Engineer: The target is a bacterial Imm43 family immunity protein, possibly a single domain of it: MKYYELYEKYKRSAYFFYSEENKIDRFDFFKGKQVASDDPIIYEVDKIDTYLEKYDYLPVADGPPLVSKRFREVLEHLEKEGQIAYLRAKIIAENGEINDNYFAMVLLKTFKGIDFEKSVVKKDSSGTIQIQKLFLTENFMLNSSICRLEEKESVIIVNEEFKKLSLKHNLKGMDFVEEGYSIYTNL

The starting design is a 68-residue minibinder: MKKKVSEKAIKEFLQSIADEIEEFLADVSEVAKRNGGGTLTLEQLKRLLSLTILEIFKMIFDFLYRNR

The two are predicted to dock like this:
Amino acid sequence: MKYYELYEKYKRSAYFFYSEENKIDRFDFFKGKQVASDDPIIYEVDKIDTYLEKYDYLPVADGPPLVSKRFREVLEHLEKEGQIAYLRAKIIAENGEINDNYFAMVLLKTFKGIDFEKSVVKKDSSGTIQIQKLFLTENFMLNSSICRLEEKESVIIVNEEFKKLSLKHNLKGMDFVEEGYSIYTNL
Amino acid sequence: MKKKVSEKAIKEFLQSIADEIEEFLADVSEVAKRNGGGTLTLEQLKRLLSLTILEIFKMIFDFLYRNR
């Protein structure tokens, strides 16, 4: 089974930030369980550019991923199977422009998956892991196609099925980094 | 809660940021080598910088998450 680290690939240097105006703690999205909200999840960006709506997976610096309606539709089976949930999102640019066509993606699966025998990692005294080379244990995701790593929750892993379906439907904004390779390998 | 973060942990985190910047420099060299002329296109440089900045944001997030 091939695994990939899921990374963002946007047209320009843009960073979407989880707004301090949100009542929900951004860290709740990293616990592998459902998050409920009656209000849209607010993200902030420098500007809403002409590329935005061509992309299905947006570069978020400090919160849950932002994904398009098309992403949700193509990967509907993952929602039905309880691997992904969604909350309405609102993107606000510095000039006040608003886009509300995106969703905050809630990842409902978290697994320990780092193969520490093959991987090159550093662990500091706080328990924070820095990964130089990532290798994953066989079958660590069980029947899931997407998860966060419990060892380092910012890391999202997808399987070959996820990658193939995304490419088949030309979902834009995702880079798929093979085990053992740098996030810079596909430049 | 207010979890406190030791000076040791802060110094280790700042060193990890420095290590990521060193990795960026190594990756610049590797891309330049693949291009065969010791150069990068402007587009390659922009992508390298963008990825490094995003990775640093994610490193900050992970550190804050672990120490919340």
């Amino acid at each position: 089974m091939k695994y990939y680290e899921l990374y963002e690939k946007y047209k320009r240097s843009a960073y979407f930030f989880y707004s301090e105006e949100n009542k929900i703690d951004r860290f709740d999205f990293f616990k592998g369980k459902q998050v409920a909200s009656d209000d849209p999840i607010i993200y902030e960006v420098d500007k809403i550019d002409t590329y935005l709506e061509k992309y299905d997976y947006l570069p978020v610096a400090d919160g849950p991923p932002l994904v398009s309606k098309r992403f949700r539709e193509v990967l509907e089976h993952l929602e039905k199977e309880g691997q992904i949930a969604y909350l309405r999102a609102k993107i606000i640019a510095e000039n006040g422009e608003i886009n509300d066509n995106y969703f905050a993606m809630v990842l409902l699966k978290t697994f320990k998956g780092i193969d520490f025998e093959k991987s090159v990692v550093k662990k500091d005294s706080s328990g924070t892991i820095q990964i130089q080379k990532l290798f994953l244990t066989e079958n660590f995701m069980l029947n899931s196609s997407i998860c966060r790593l419990e060892e380092k929750e910012s890391v999202i892993i997808v399987n070959e099925e996820f990658k193939k379906l995304s490419l088949k439907h030309n979902l834009k904004g995702m880079d798929f980094v093979e085990e053992g390779y740098s996030i810079y390998t596909n430049l | 809660m207010k979890k406190k973060v030791s000076e040791k942990a802060i110094k280790e985190f700042l060193q990890s940021i420095a290590d990521e910047i060193e990795e960026f420099l190594a990756d610049v060299s590797e891309v330049a080598k693949r291009n065969g002329g010791g150069t990068l296109t402007l587009e390659q440089l922009k992508r390298l910088l963008s990825l490094t900045i995003l990775e640093i944001f994610k490193m900050i997030f992970d550190f804050l998450y672990r120490n919340r």

How does it sit?

Analyst: Helix 2 runs across the target's Y7, Y15, F27 and F30, with salt bridges to its E8, K152 and E153. Helix 1 reaches the target's K122, S125 and Q130, and both helices meet its Y184. All structures and outcomes here are computed predictions, judged at the interface, rather than measurements.

Engineer: What does E12K/F63M do?

Analyst: The model finds it less likely to bind, so the start remains the incumbent, our best so far. Binder E12, on helix 1, hydrogen-bonds to target S125, while F63 on helix 2 only grazes the target. The variant has no reliable pose, leaving the cause open.

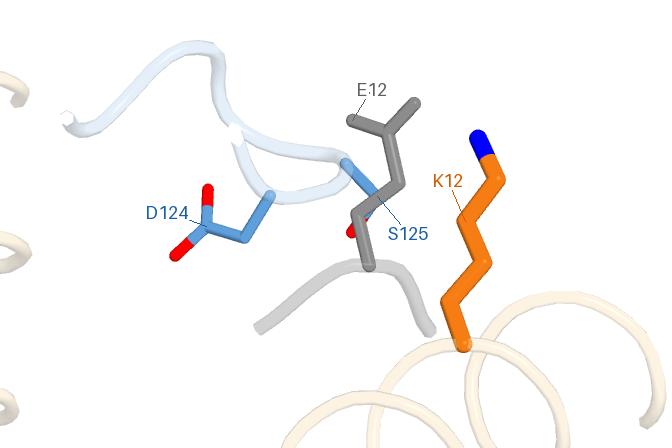
E12K near target D124 and S125, with the old side chain gray, the new orange and target residues blue. Dashes in these pictures mark polar contacts in a single prediction; the text follows the consensus of the predictions, so the two can differ.

Engineer: And E55N/F63L/L64K?

Analyst: Predicted binding is about unchanged, and the incumbent stays. Binder N55 loses glutamate's hydrogen bond to target Y7 but still rests against I183. The other swaps sit at the fringe of the interface, which may explain their tolerance.

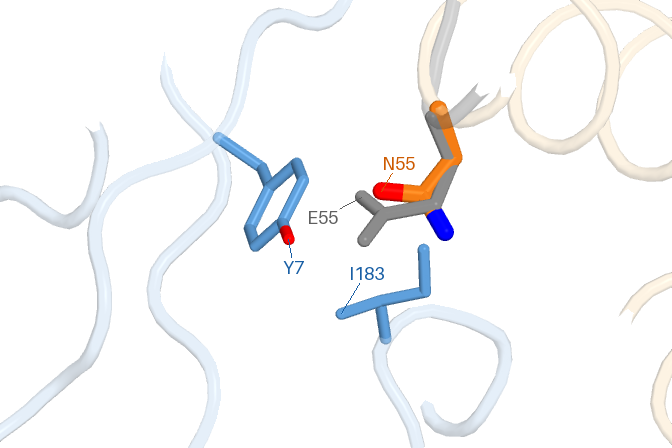
E55N beside target Y7 and I183.

Engineer: What about E55K/R68Q?

Analyst: It is more likely to bind, by the model, and becomes the incumbent. Binder K55 keeps contact with target I183 and bonds to Y7 through its own backbone. At the binder's tail, Q68 still touches target F27 but removes a positive charge near target K31. Relieved repulsion may help, though neither swap is isolated.

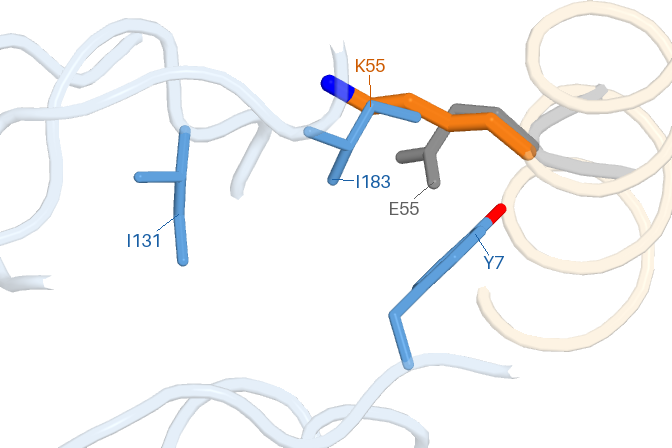
E55K among target Y7, I131 and I183.

Engineer: How does F61I/L64P fare?

Analyst: Binding becomes less likely in the model. Binder I61 keeps target F27 and F30 but trades R26 for S154, while binder P64 meets target S126 and T128. Proline may distort helix 2, and farther away binder E20 loses its hydrogen bond to target Y184.

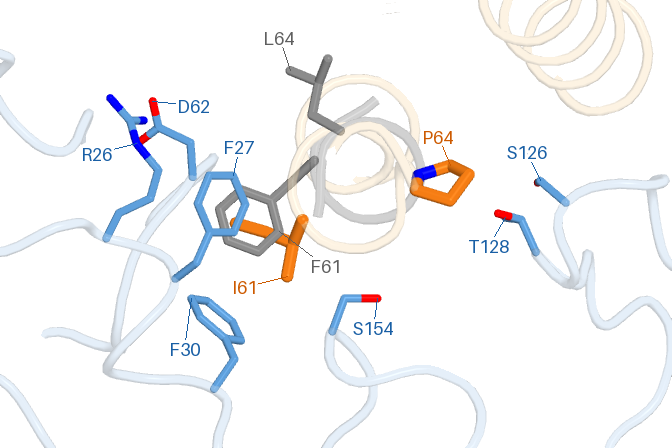
F61I/L64P with target R26, F27, F30, S126, T128 and S154.

Engineer: And K55W/K58E?

Analyst: This variant is far less likely to bind, by the model, and cannot be placed with confidence. Binder K58 pairs with target E8 and bonds to the backbone of target V60. Glutamate there would plausibly repel E8, although the bulky tryptophan may contribute.

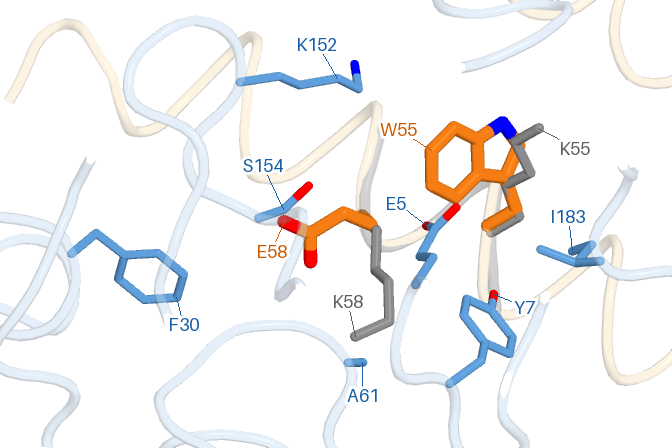
K55W/K58E laid onto the earlier design's pose, near target Y7, A61 and I183.

Engineer: What comes of T52L/L64E?

Analyst: The model rates it more likely to bind, so both swaps carry forward. Binder L52 gives up threonine's hydrogen bond to target Y184 but keeps the packing, and binder F24 joins in against that ring. Binder E64 forms a salt bridge with target R26, where leucine only brushed F27. Either change could account for the gain.

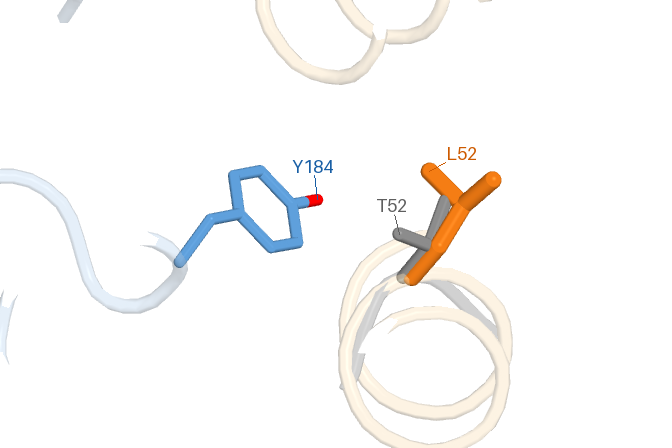
T52L beside target Y184.

Engineer: What about K46R/F57Y?

Analyst: It is about as likely to bind, by the model, and is not kept. Binder Y57 covers target Y15, F17 and A61 as phenylalanine does, with no bond from its added hydroxyl. Binder position 46 hardly reaches target S13 either way.

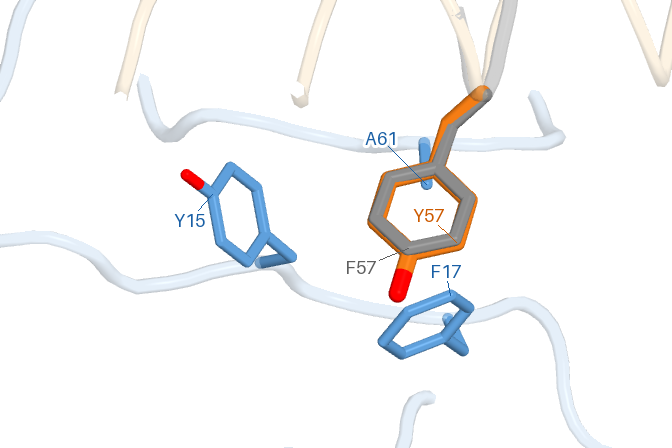
F57Y with target Y15, F17 and A61.

Engineer: And F61D/R66N?

Analyst: The prediction barely moves, so the incumbent holds. Binder D61 gains a salt bridge to target R26, but loses F30 and sits near the target's negative D62. Binder N66 exchanges a salt bridge with target E153 for a hydrogen bond to T128. Gains and losses may cancel.

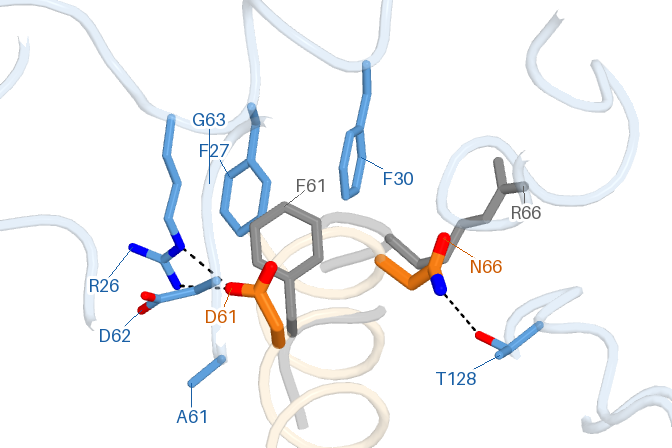
F61D/R66N among target R26, F27, F30, D62 and T128.

Engineer: How about D27M/R47D?

Analyst: The modelled chance of binding is much the same, and neither swap stays. Binder M27 loses a hydrogen bond to target S182, and binder D47 loses a salt bridge to target D175. Binder E23 picks up S182, perhaps compensating.

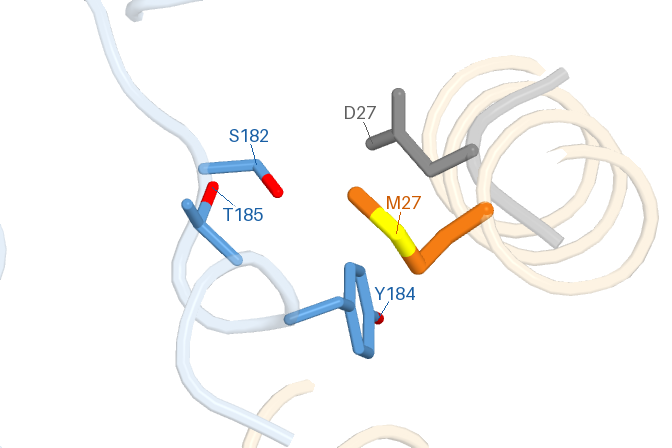
D27M near target S182, Y184 and T185.

Engineer: What does D19Q/S50H/F61M do?

Analyst: It makes binding more likely, by the model, and takes over as incumbent. Binder Q19 trades a salt bridge with target K122 for packing against Q130. Binder H50 replaces serine's hydrogen bonds with broader packing on target S13, Y15 and P59, plus a bond to A14's backbone. Binder M61 keeps target F27 and F30. The larger histidine may fill that loop region better, but the credit cannot be divided.

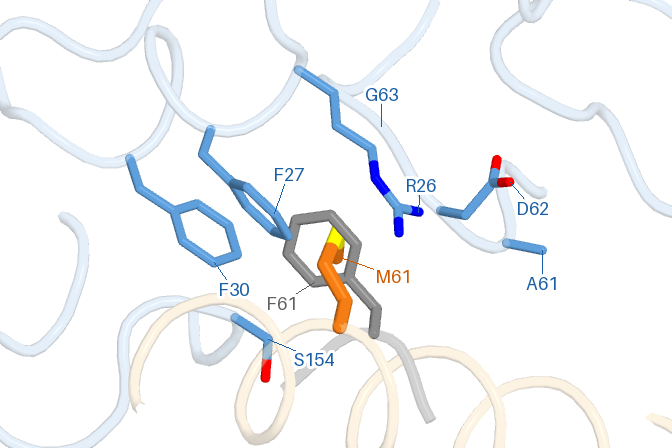
F61M with target R26, F27, F30 and D62.

Engineer: And K8T/K55V?

Analyst: The model sees no real difference, so the incumbent stands. Before and after, binder position 8 only skims target S125, and binder position 55 skims target Y7, I183 and Y184. Little seems to depend on either here.

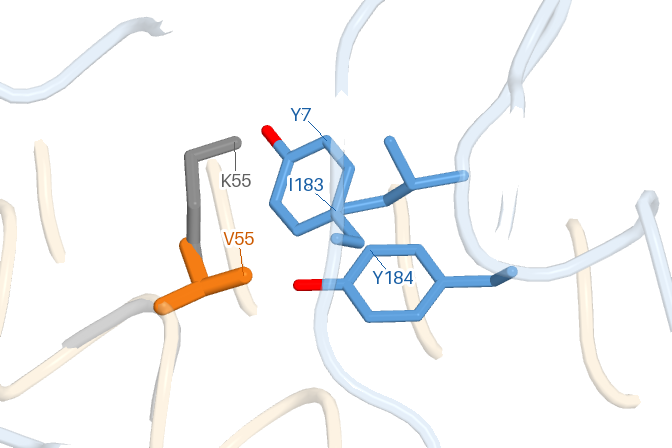
K55V near target Y7, I183 and Y184.

Engineer: What about D27R/R66K?

Analyst: Predicted binding stays level, and nothing carries forward. Binder R27 leaves target S182 and bonds to the backbone of Y184 and L187. Binder K66 keeps its charge yet loses arginine's bonds to target E150, E151 and E153, settling against G127 and T128. These shifts may offset each other.

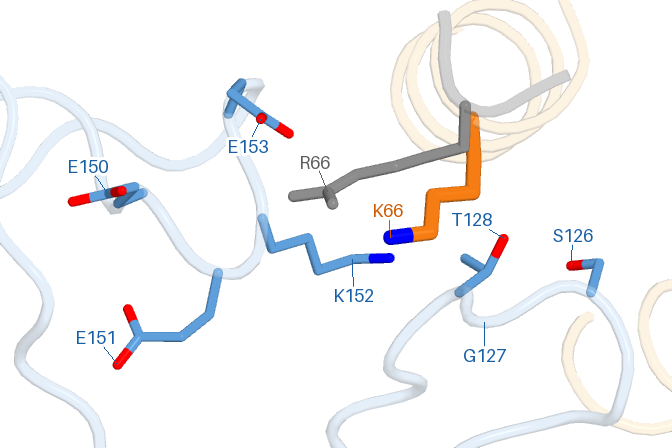
R66K among target G127, T128, E150, E151 and E153.

Engineer: How does D27M/L49W compare?

Analyst: By the model, it is about as likely to bind as the incumbent, which remains. Binder M27 keeps target Y184 while losing S182 and T185. Binder W49 scarcely meets target Y15, so its bulk adds little interface.

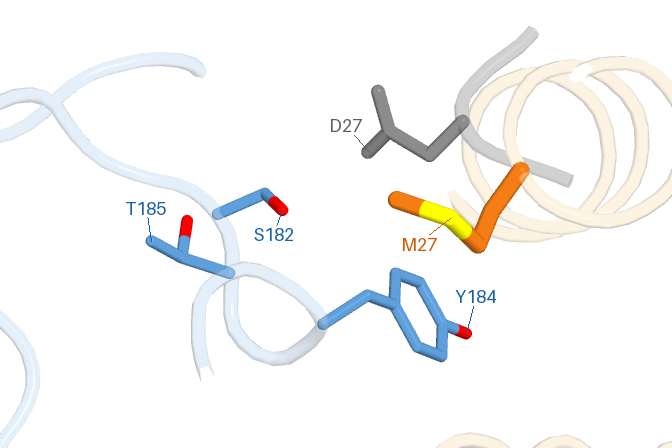
D27M beside target S182, Y184 and T185.

Engineer: And L52W/R66M?

Analyst: That pair is less likely to bind, by the model. Binder W52 still lies against target Y184, but binder D27 and E30 lose their packing on target T185, suggesting crowding. Binder M66 cannot make arginine's salt bridge to target E153 or its backbone bonds. Either swap could be responsible.

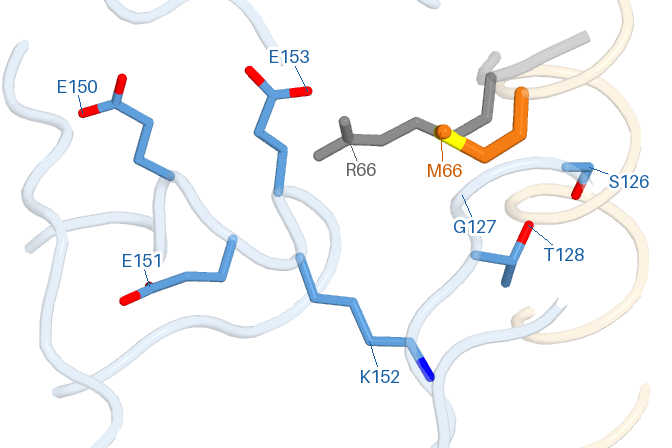
R66M with target G127, T128, E150, E151 and E153.

Engineer: What about E30I/L52D/R66N?

Analyst: The predicted chance of binding falls. Binder I30 loses steady contact with target T185, and binder N66 leaves target E153 for T128. Binder D52 hydrogen-bonds to target Y184, but placing a charge in that nonpolar cluster may cost more than the bond returns.

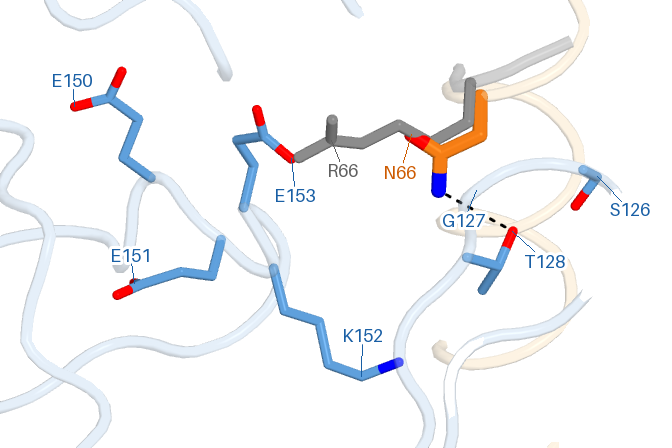
R66N near target T128, E150, E151 and E153.

Engineer: How does F24Y/L48W do?

Analyst: The model judges it less likely to bind. Binder Y24 keeps target Y184, whereas binder W48 loses it and holds only target L187. Helix 1 also loses some packing on target T185, so the larger side chains may fit poorly.

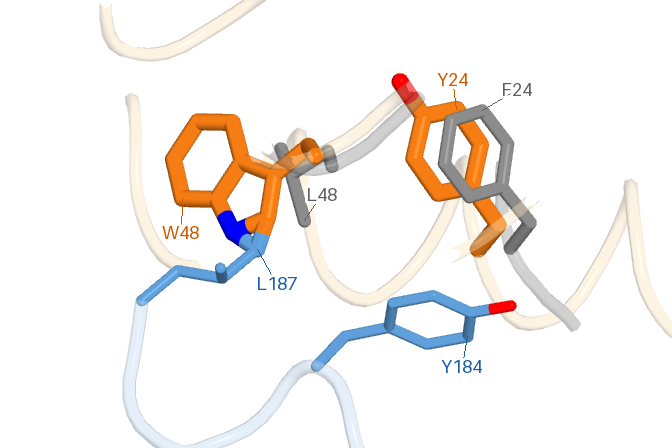
F24Y/L48W beside target Y184 and L187.

Engineer: And Q19D/M61D/R66N?

Analyst: It comes out less likely to bind in the model. Binder D19 loses its packing on target Q130, binder D61 trades target F30 for R26, and binder N66 gives up target E153. Binder H50 also loses target A14 and P59. Aspartate 61 with asparagine 66 is tolerated in an earlier incumbent, so position 19 or the changed background may matter.

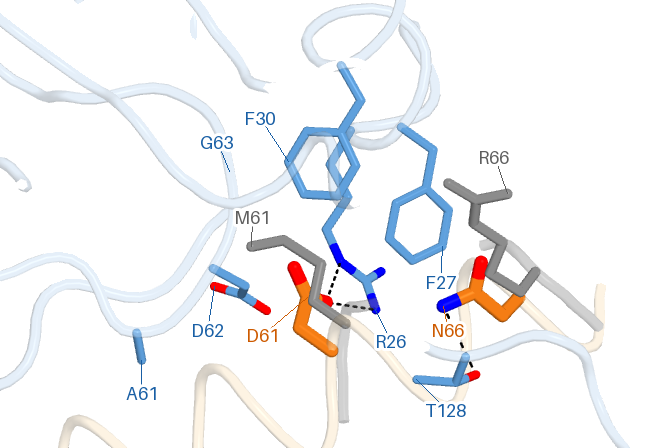
M61D/R66N with target R26, F27, F30, D62 and T128.

Engineer: Which design is best overall?

Analyst: The incumbent carrying D19Q/S50H/T52L/E55K/F61M/L64E/R68Q: MKKKVSEKAIKEFLQSIAQEIEEFLADVSEVAKRNGGGTLTLEQLKRLLHLLILKIFKMIMDFEYRNQ

By the model, it is far more likely to bind than the start, and its interface is confidently predicted.

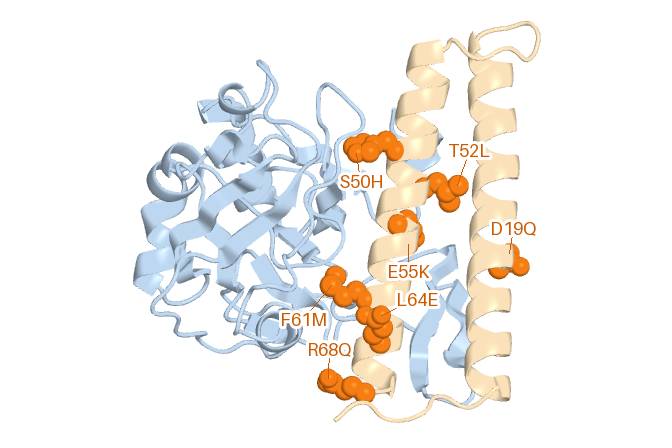
The final complex, target pale blue and binder pale orange, with side chains that differ from the start as orange spheres.

Engineer: What does this target want from a binder?

Analyst: The predictions favor nonpolar packing on its aromatic patches. Binder F24, L48, L51 and L52 surround target Y184. Binder H50, I53, L54 and F57 cover the region around target Y15 and F17, while binder M61 and Y65 meet target F27 and F30.

Around these, the favored design matches charges: binder K58 with target E8, binder D62 with target K152, and binder E64 with target R26, plus a neutral tail near target K31. Binder R66 pairs with target E153 but is sometimes replaceable, and binder positions 8, 27, 46 and 49 tolerate the swaps tried.

Because swaps come in groups, each preference is an inference. With that caution, the predictions argue against reversing the charge at binder position 58, proline within helix 2, tryptophan at 48 or 52, and aspartate at 52.